Designing an antibody against a bacterial DUF4440 domain-containing protein

Target, a bacterial DUF4440 domain-containing protein: MSGAGLPADAALAAGLEVLERALHAPAVRADPERLDALLDEDFSEIGSSGQCYGRDAALQEIPLERAQVLIESEQYAVWLLADGLAQVRYRSRHYLDGQPQGWVLRSSLWRRHGDGWRMLFHQGTPEAR

Starting Fv, heavy chain (HC) then light chain (LC), each numbered sequentially: VH: EVQLVESGGGLIQPGGSLRLSCAASGFKFRVYPMSWVRQAPGKGLEWVSVILISGDTHYADSVKGRFTISRDNSKNTLYLQMSSLRAEDTAVYYCARLYQNAFEYWGQGTMVTVSS VL: DIQMTQSPFTLSASVGDRVTITCRASQSVGNFLNWYQQKPGKAPKLLIYANDELQSGVPSRFSGSESGTDFTLTISSLQPEDFATYYCQQGYTLPWTFGQGTKVEIK

Backbone model:
């Protein structure tokens, strides 16, 4: 599925994939300070369940997700939408206590923050059967 | 190093008011829920109040309407405003940082004595 | 409210003993059962969180286990510094509640 902007160059695409994958790591998800460093001050998300979360709710709730131990992700594509604004698309699934859940299509917006990037928005949509 | 230092305890008459403070250092204060827990002399532990990252607050029934928890993230300080104090409020009051709804780090406590 | 019932209230043991302390929750507490150690005149110290996760800096002789709503703190070989009072606490539903404590004393 093509993005609305230009494909990101290889260095930017690799860097943003690394940041996206950092948010999947159990150690990062359990650590409020590491989460805070990766989330934009205006961060919001629409979860695959349809629940909407702001930044404070995400920082409160993500560390409490003990049962979500492992996230698998693939098929990353990165688009530069504007100066300092990029979109990351991919699919992922969670393993809850070793049991794989269904695939979810993901879209994240990343905004430049100083010399780095922070996630501004995330949305998951369950993959069609 | 995580540090939590409570202050503001003392002797007060029933019906009086006190404000407890907890100075935090060594961590990013604003991204942790914070709580007060108390222990009457020779007794067990009792949860008093919590303030969440969102600013939402919750209280034990025994203090609801009389105590107000608050925080100032710019000063890394947690507060407990206590009013209409009663003898049963006599306790050591601990400030605690929460992790996974456990009281992960505790201050050394400040004693509040409510006595005529 | 979830009530936490600890047993025993007092336990006499010798250095080297295997010690078990039991905590029963009046209903499910999910993965939010925590254990604390408190020595006289000191603040409590977190030992175990999330039912069985060992807090950083806590010796591996401490462990937690669960069966339904029954939780057990185990000290595999009691050391002189382990004589203290132990509390369980649930963080699942407000109001968060503690057990009444178990004092571990020298025999």
């Amino acid at each position: 599925m093509s993005g609305a902007g230009l494909p990101a160059d290889a260095a930017l695409a690799a860097g943003l994939e690394v940041l996206e994958r950092a948010l999947h790591a159990p150690a990062v998800r359990a650590d409020p300070e590491r989460l805070d460093a990766l989330l934009d001050e205006d961060f919001s998300e629409i979860g695959s369940s349809g629940q909407c979360y702001g930044r404070d709710a995400a920082l409160q709730e993500i560390p409490l997700e003990r049962a979500q131990v492992l996230i698998e992700s693939e098929q990353y594509a990165v688009w530069l939408l504007a100066d300092g604004l990029a979109q990351v698309r991919y699919r992922s699934r969670h393993y809850l206590d070793g049991q794989p859940q269904g695939w979810v299509l993901r879209s994240s917006l990343w905004r430049r923050h100083g010399d780095g990037w922070r996630m501004l928005f995330h949305q998951g949509t369950p993959e069609a059967r | 190093e995580v540090q939590l230092v409570e202050s503001g305890g003392g002797l007060i008459q029933p019906g009086g008011s006190l404000r407890l403070s907890c100075a935090a250092s060594g961590f990013k204060f604003r991204v942790y829920p914070m709580s007060w827990v108390r222990q009457a002399p020779g007794k067990g532990l009792e949860w008093v109040s919590v303030i969440l990252i969102s600013g939402d607050t919750h209280y034990a029934d025994s203090v609801k309407g009389r105590f107000t928890i608050s925080r100032d993230n710019s000063k890394n300080t947690l507060y407990l405003q206590m009013s209409s104090l009663r003898a049963e409020d006599t306790a050591v009051y601990y400030c605690a940082r929460l992790y996974q709804n456990a009281f992960e780090y505790w201050g050394q406590g400040t004693m509040v004595t409510v006595s005529s | 409210d979830i009530q936490m019932t600890q047993s025993p209230f007092t336990l006499s043991a010798s250095v080297g003993d295997r010690v078990t302390i039991t905590c029963r929750a009046s209903q499910s507490v999910g993965n939010f059962l925590n254990w604390y150690q408190q020595k006289p005149g000191k603040a409590p110290k977190l030992l175990i969180y999330a039912n069985d996760e060992l807090q950083s800096g806590v010796p591996s002789r401490f462990s937690g286990s669960e069966s339904g709503t029954d939780f057990t703190l185990t000290i595999s070989s009691l050391q002189p510094e382990d004589f203290a009072t132990y509390y369980c606490q649930q963080g699942y539903t407000l109001p968060w509640t503690f057990g009444q404590g178990t004092k571990v004393e020298i025999k």

All structures here are computer-generated, and every effect on binding is predicted from them rather than measured.

1. Problem: This variant changes HC asparagine 101 to tyrosine, LC asparagine 31 to serine and LC glutamate 53 to isoleucine. HC Asn101 grazes target Leu64, LC Asn31 rests against target Arg66, and LC Glu53 has no consistent contact. Would swapping the parent, our best design so far, for this variant improve our hit? Solution: No, a large setback is predicted, and the parent stays. The variant cannot be placed reliably on the target, so its contacts cannot tell us which mutation is responsible.

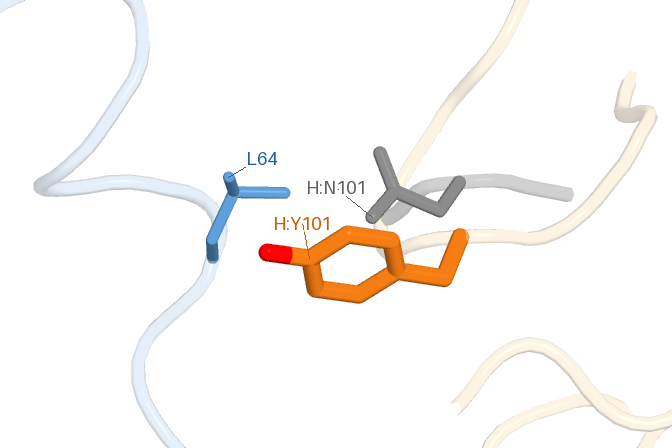
HC asparagine 101 to tyrosine beside target Leu64, with the old side chain gray, the new one orange and the target blue. Only one of the repeated predictions is pictured each time, with dashes for its possible hydrogen bonds; the text goes by what most predictions agree on, which may be fewer bonds.

2. Problem: LC Asn31 lies against target Arg66. Good or bad for binding: LC asparagine 31 to aspartate? Solution: Neither, by the prediction, so the parent is kept. Aspartate also leans on Arg66 but forms no salt bridge here, which may be why the opposite charge brings no clear benefit.

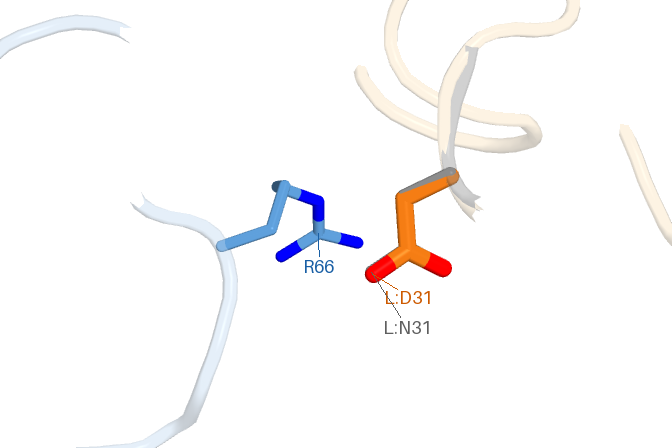
LC asparagine 31 to aspartate beside target Arg66.

3. Problem: HC Tyr32 sits against target Pro32 and Glu33 and hydrogen-bonds to the latter. HC Gln100 brushes target Pro63 and Leu64, and LC Phe32 just reaches that leucine. Should we prioritize a variant with HC tyrosine 32 to methionine, HC glutamine 100 to leucine and LC phenylalanine 32 to valine? Solution: No, keep the parent; predicted binding falls sharply. No dependable binding geometry emerges. Losing the tyrosine's ring and hydroxyl is a plausible cause, though the other mutations may contribute.

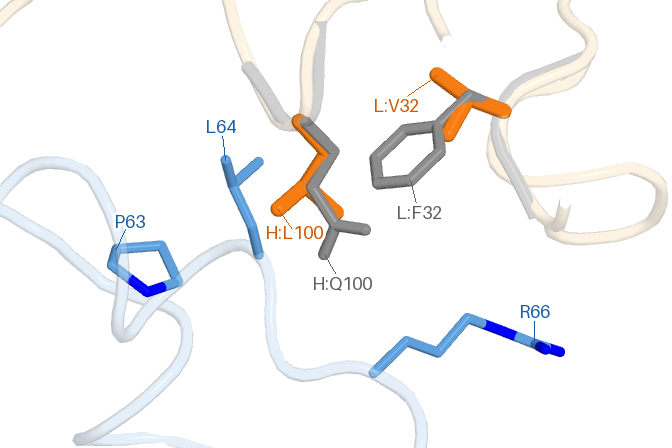
HC glutamine 100 to leucine and LC phenylalanine 32 to valine, overlaid on the parent's pose near target Pro63, Leu64 and Arg66.

4. Problem: HC Ser54, in CDR-H2, only skims target Asp56. Say we engineer in HC serine 54 to glycine: gain, loss or no real change? Solution: A predicted gain, and this variant becomes the parent. Glycine's contact with Asp56 is equally faint, so contacts do not explain the result. Its backbone freedom may let the loop turn more comfortably.

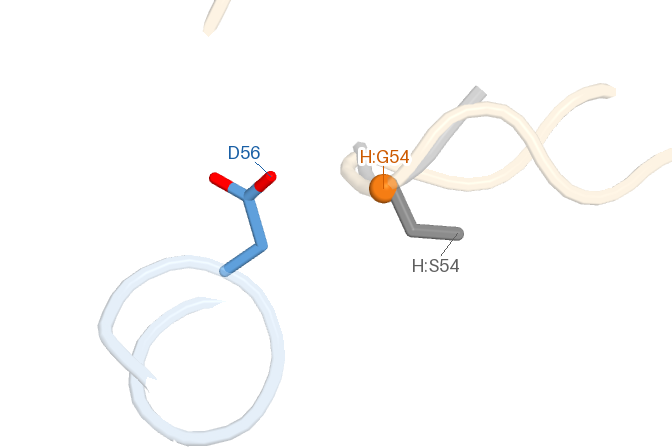
HC serine 54 to glycine beside target Asp56.

5. Problem: In CDR-H1, HC Phe27 grazes target Glu33, while HC Tyr32 hydrogen-bonds to it and covers target Pro32. HC Lys28 lies along target Glu33 and Asp36, bonding to the first through its own backbone and forming a salt bridge with the second. Would binding be better or worse after HC phenylalanine 27 to tyrosine, lysine 28 to serine and tyrosine 32 to glycine? Solution: Far worse, the prediction says, and the parent stands. The variant's placement is uncertain. Serine cannot form the salt bridge and glycine has no ring to pack, so this loop probably loses much of its grip.

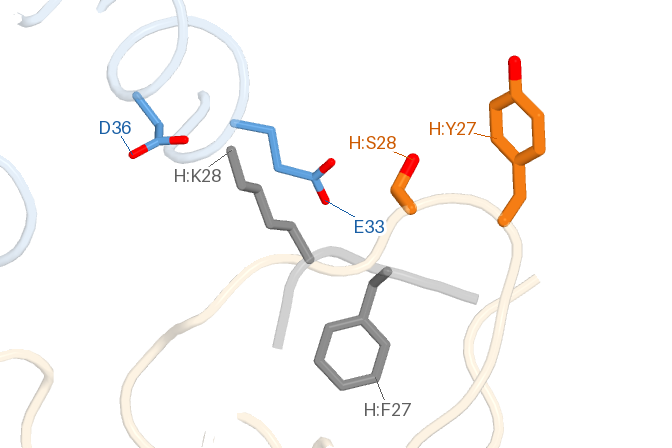
HC lysine 28 to serine and phenylalanine 27 to tyrosine, overlaid on the parent's pose near target Glu33 and Asp36.

6. Problem: HC Tyr32 engages target Pro32 and Glu33, and HC Leu52, in CDR-H2, meets target Gln60. Would trading the parent for a variant with HC tyrosine 32 to lysine and leucine 52 to histidine improve our hit? Solution: No, it is a major computed setback and is dropped. No convincing complex is modelled. A positive charge near Glu33 seems not to replace the ring, although the histidine could also be at fault.

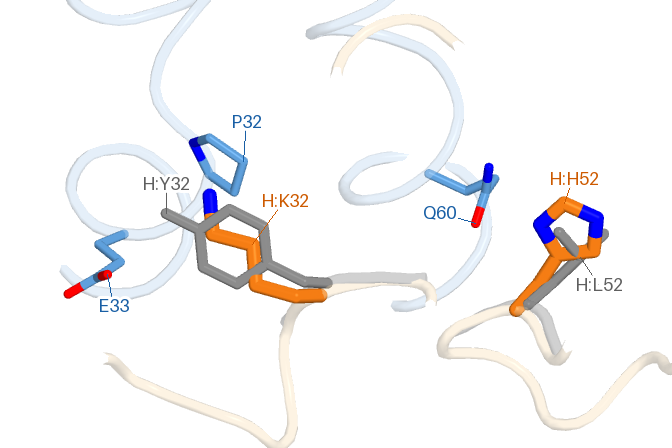
HC tyrosine 32 to lysine and leucine 52 to histidine, overlaid on the parent's pose near target Pro32, Glu33 and Gln60.

7. Problem: HC Val31, in CDR-H1, nestles against the target helix at Pro32 and Asp36. Good or bad for binding: HC valine 31 to histidine? Solution: Very bad, as predicted binding goes, so valine stays. This mutation alone leaves the antibody without a reliable placement. The site likely suits a compact nonpolar side chain and cannot accommodate a larger, polar ring.

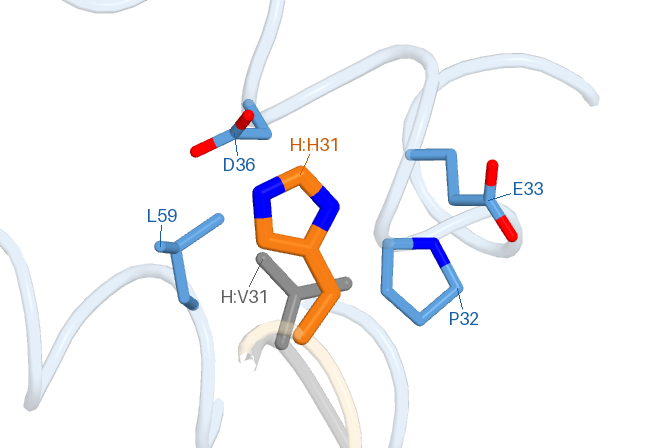
HC valine 31 to histidine, overlaid on the parent's pose near target Pro32, Glu33, Asp36 and Leu59.

8. Problem: HC Leu52 contacts target Gln60, HC Gly54 skims target Asp56, and HC Tyr99, in CDR-H3, hydrogen-bonds to the backbone of target Ala30. Should we prioritize HC leucine 52 to tyrosine, glycine 54 to serine and tyrosine 99 to phenylalanine? Solution: No particular reason; predicted binding is about unchanged, and the parent remains. HC Tyr52 and Ser54 keep their predecessors' contacts, while HC Phe99 rests on Ala30 without the hydrogen bond. Since serine alone is less favorable than glycine, the other mutations may together offset its return.

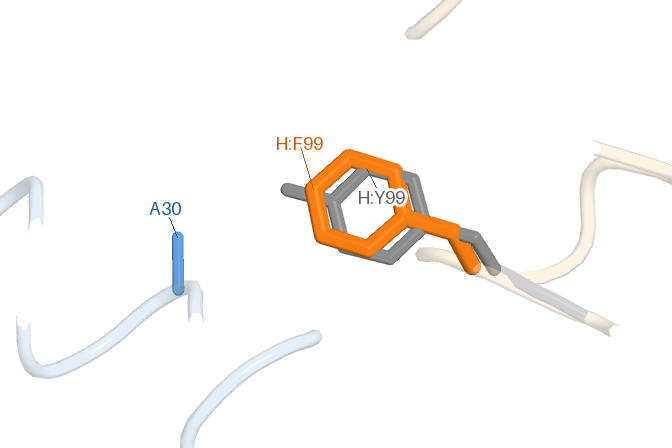
HC tyrosine 99 to phenylalanine beside target Ala30.

9. Problem: In this parent, HC Lys28 bonds to target Glu33 and Asp36, HC Gln100 hydrogen-bonds to the backbone of target Pro63, and LC Asn31 has no lasting contact. Say we introduce HC lysine 28 to isoleucine, HC glutamine 100 to phenylalanine and LC asparagine 31 to aspartate: gain, loss or no real change? Solution: A computed gain, and all three carry forward. HC Ile28 gives up the Asp36 salt bridge but keeps the backbone bond and packing with Glu33. HC Phe100 spreads over target Pro63, Leu64 and Arg66, and LC Asp31 now forms a salt bridge with that arginine. These additions may outweigh the lost bonds, but no single mutation can be credited.

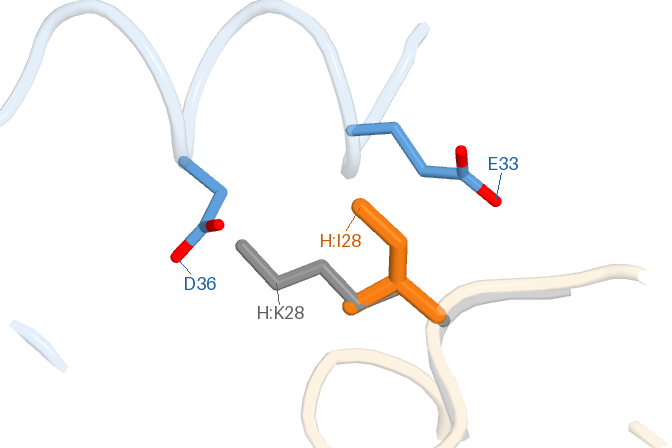
HC lysine 28 to isoleucine beside target Glu33 and Asp36.

10. Problem: In CDR-H3, HC Phe100 covers target Pro63, Leu64 and Arg66, while HC Glu104 has no regular partner on the target. Would replacing the parent with a variant carrying HC phenylalanine 100 to arginine and glutamate 104 to glutamine improve our hit? Solution: Yes, a predicted improvement, giving a new parent. HC Arg100 lies against target Leu64 and hydrogen-bonds to the backbone of target Pro63, Leu64 and Glu65, although LC Asp31 stops packing against Arg66. A target helix ends here, and its exposed carbonyls probably suit arginine's hydrogen-bond donors. Removing the charge of HC Glu104 may also help near this acidic surface.

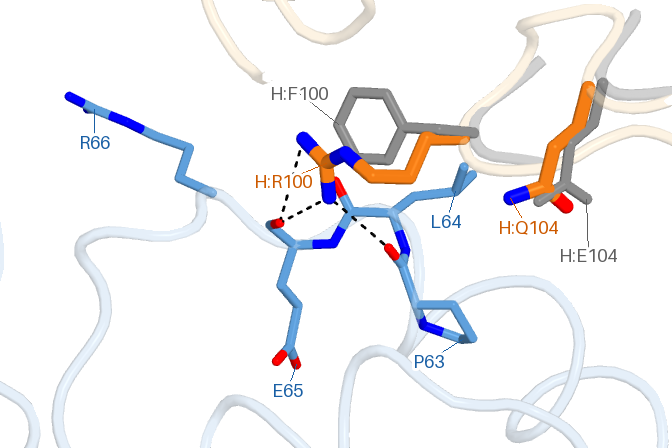
HC phenylalanine 100 to arginine and glutamate 104 to glutamine, with target Pro63, Leu64, Glu65 and Arg66.

11. Problem: HC Ile53, in CDR-H2, fits against the target helix at Asp56, Leu59 and Gln60, and its backbone hydrogen-bonds to Gln60. Good or bad for binding: HC isoleucine 53 to valine? Solution: Neither good nor bad in the prediction, so the parent holds. The shorter valine no longer reaches Leu59 but keeps everything else, suggesting that this contact adds little.

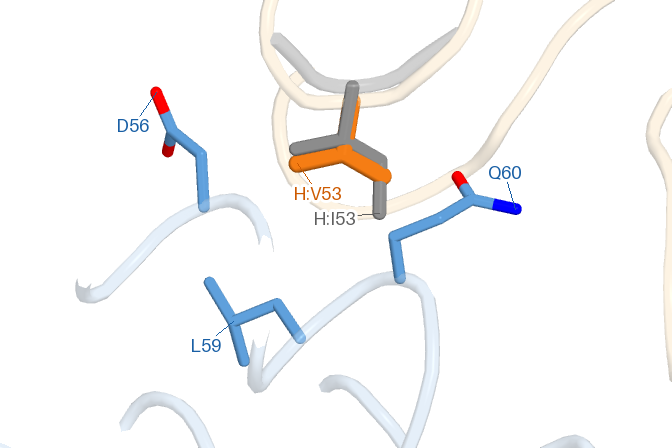
HC isoleucine 53 to valine beside target Asp56, Leu59 and Gln60.

12. Problem: HC Ile53 still meets target Asp56, Leu59 and Gln60, whereas HC Leu98 in CDR-H3 and LC Leu94 in CDR-L3 make no persistent target contact. Should we prioritize HC isoleucine 53 to valine with HC leucine 98 to valine and LC leucine 94 to tyrosine? Solution: Yes; predicted binding rises, and this becomes the parent. HC Val53 again lets go of Leu59, neither HC Val98 nor LC Tyr94 engages the target steadily, and LC Phe32 eases away from target Leu64. Contacts therefore do not explain the gain. Because HC Val53 alone is neutral, one or both companions probably matter, perhaps by adjusting loop shape.

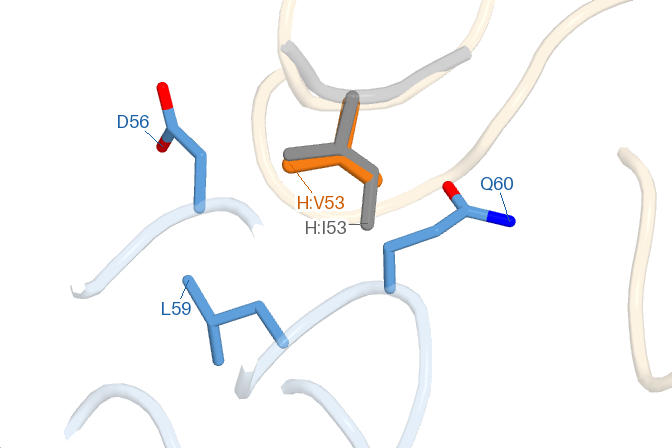
HC isoleucine 53 to valine in the combined variant, with target Asp56, Leu59 and Gln60.

13. Problem: HC Leu52 leans on target Gln60, and HC Val53 touches target Asp56 and Gln60, bonding to the latter through its backbone. Would binding be better or worse after HC leucine 52 to phenylalanine and valine 53 to methionine? Solution: Much worse, as computed, so neither is kept. Both new residues touch Gln60, and HC Met53 reaches target Leu59, but the Asp56 contact and backbone bond disappear. A ring at HC position 52 is tolerated in variant 8, so the long methionine is the likelier culprit, though it is not tested alone.

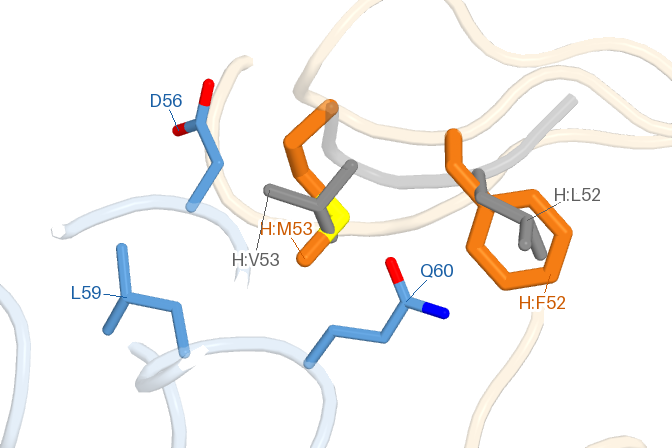
HC valine 53 to methionine and leucine 52 to phenylalanine beside target Asp56, Leu59 and Gln60.

14. Problem: HC Ile28 holds target Glu33 through packing and a backbone hydrogen bond, and HC Pro33 lightly brushes target Gln60. Say we build in HC isoleucine 28 to histidine and proline 33 to glycine: gain, loss or no real change? Solution: A large predicted loss, leaving the parent in place. HC His28 still touches Glu33 but lacks the hydrogen bond, and HC Gly33 makes no stable contact. Exchanging rigid proline for flexible glycine may loosen CDR-H1, or the histidine may shift it.

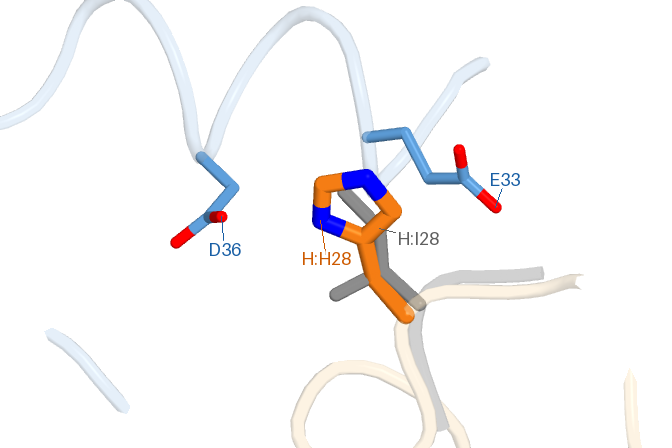
HC isoleucine 28 to histidine beside target Glu33 and Asp36.

15. Problem: LC Phe32, in CDR-L1, makes only glancing contact with target Leu64. Would swapping the parent for the LC phenylalanine 32 to leucine variant improve our hit? Solution: No, a setback is expected, and phenylalanine stays. LC Leu32 has no steady hold on the target, and HC Arg100 loses its hydrogen bond to the Leu64 backbone. The ring may help position that arginine, so a residue can matter beyond its own contacts.

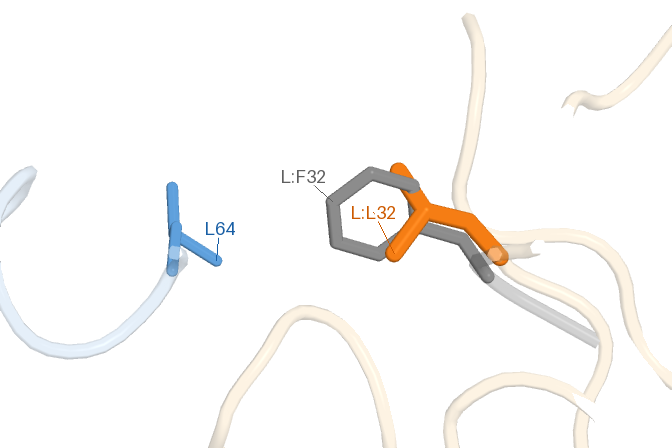
LC phenylalanine 32 to leucine beside target Leu64.

16. Problem: HC Pro33 grazes target Gln60, and HC Arg100 bonds to the backbone of target Pro63, Leu64 and Glu65. Good or bad for binding: HC proline 33 to arginine with arginine 100 to tyrosine? Solution: Bad, according to the prediction, and the parent is retained. HC Arg33 settles against Gln60 and HC Tyr100 against Leu64, but the backbone hydrogen bonds are gone. Packing probably cannot make up for them, and losing the proline may add to the cost.

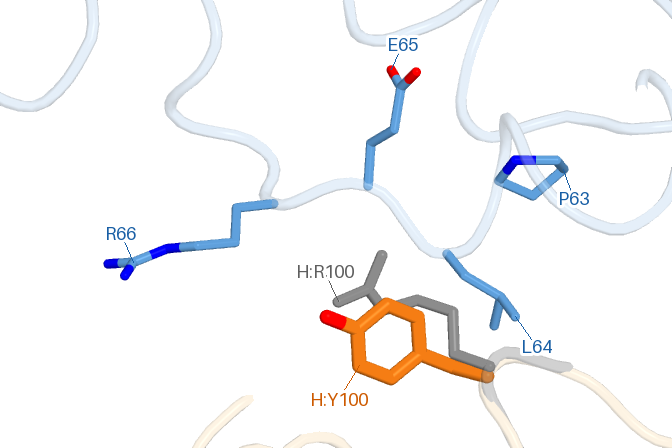
HC arginine 100 to tyrosine beside target Pro63, Leu64, Glu65 and Arg66.

The best design overall is variant 12: VH: EVQLVESGGGLIQPGGSLRLSCAASGFIFRVYPMSWVRQAPGKGLEWVSVILVGGDTHYADSVKGRFTISRDNSKNTLYLQMSSLRAEDTAVYYCARVYRNAFQYWGQGTMVTVSS VL: DIQMTQSPFTLSASVGDRVTITCRASQSVGDFLNWYQQKPGKAPKLLIYANDELQSGVPSRFSGSESGTDFTLTISSLQPEDFATYYCQQGYTYPWTFGQGTKVEIK

It is predicted to bind far better than the start, with a confidently modelled interface. Its HC carries lysine 28 to isoleucine, isoleucine 53 to valine, serine 54 to glycine, leucine 98 to valine, glutamine 100 to arginine and glutamate 104 to glutamine. Its LC carries asparagine 31 to aspartate and leucine 94 to tyrosine.

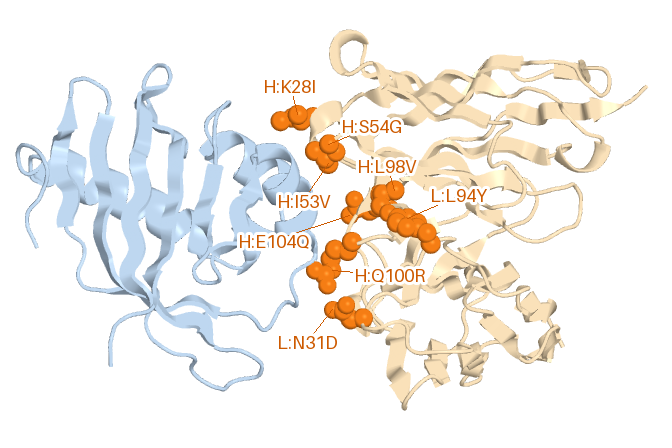
The final complex, with the target pale blue, the binder pale orange and the side chains that differ from the start as orange spheres.

Against this target, the predictions favor an interface carried by the HC. At target Pro32, Glu33 and Asp36, they favor compact HC Val31, the ring and hydroxyl of HC Tyr32, and a backbone hydrogen bond from HC position 28. HC Arg30, never varied, adds a salt bridge to Asp36, though it lies near the like charge of target Arg55. An aromatic residue at HC position 99 covers target Ala30.

Along target Asp56 and Gln60, the predictions favor HC Leu52, a branched valine or isoleucine at HC position 53, and HC Gly54. At target Pro63 to Glu65, they favor HC Arg100 donating hydrogen bonds to the backbone, apparently supported by LC Phe32. They argue against histidine at HC position 31 and leucine at LC position 32. More tentatively, because these mutations come only in combinations, they discourage replacing HC Tyr32 or Pro33 and placing methionine at HC position 53.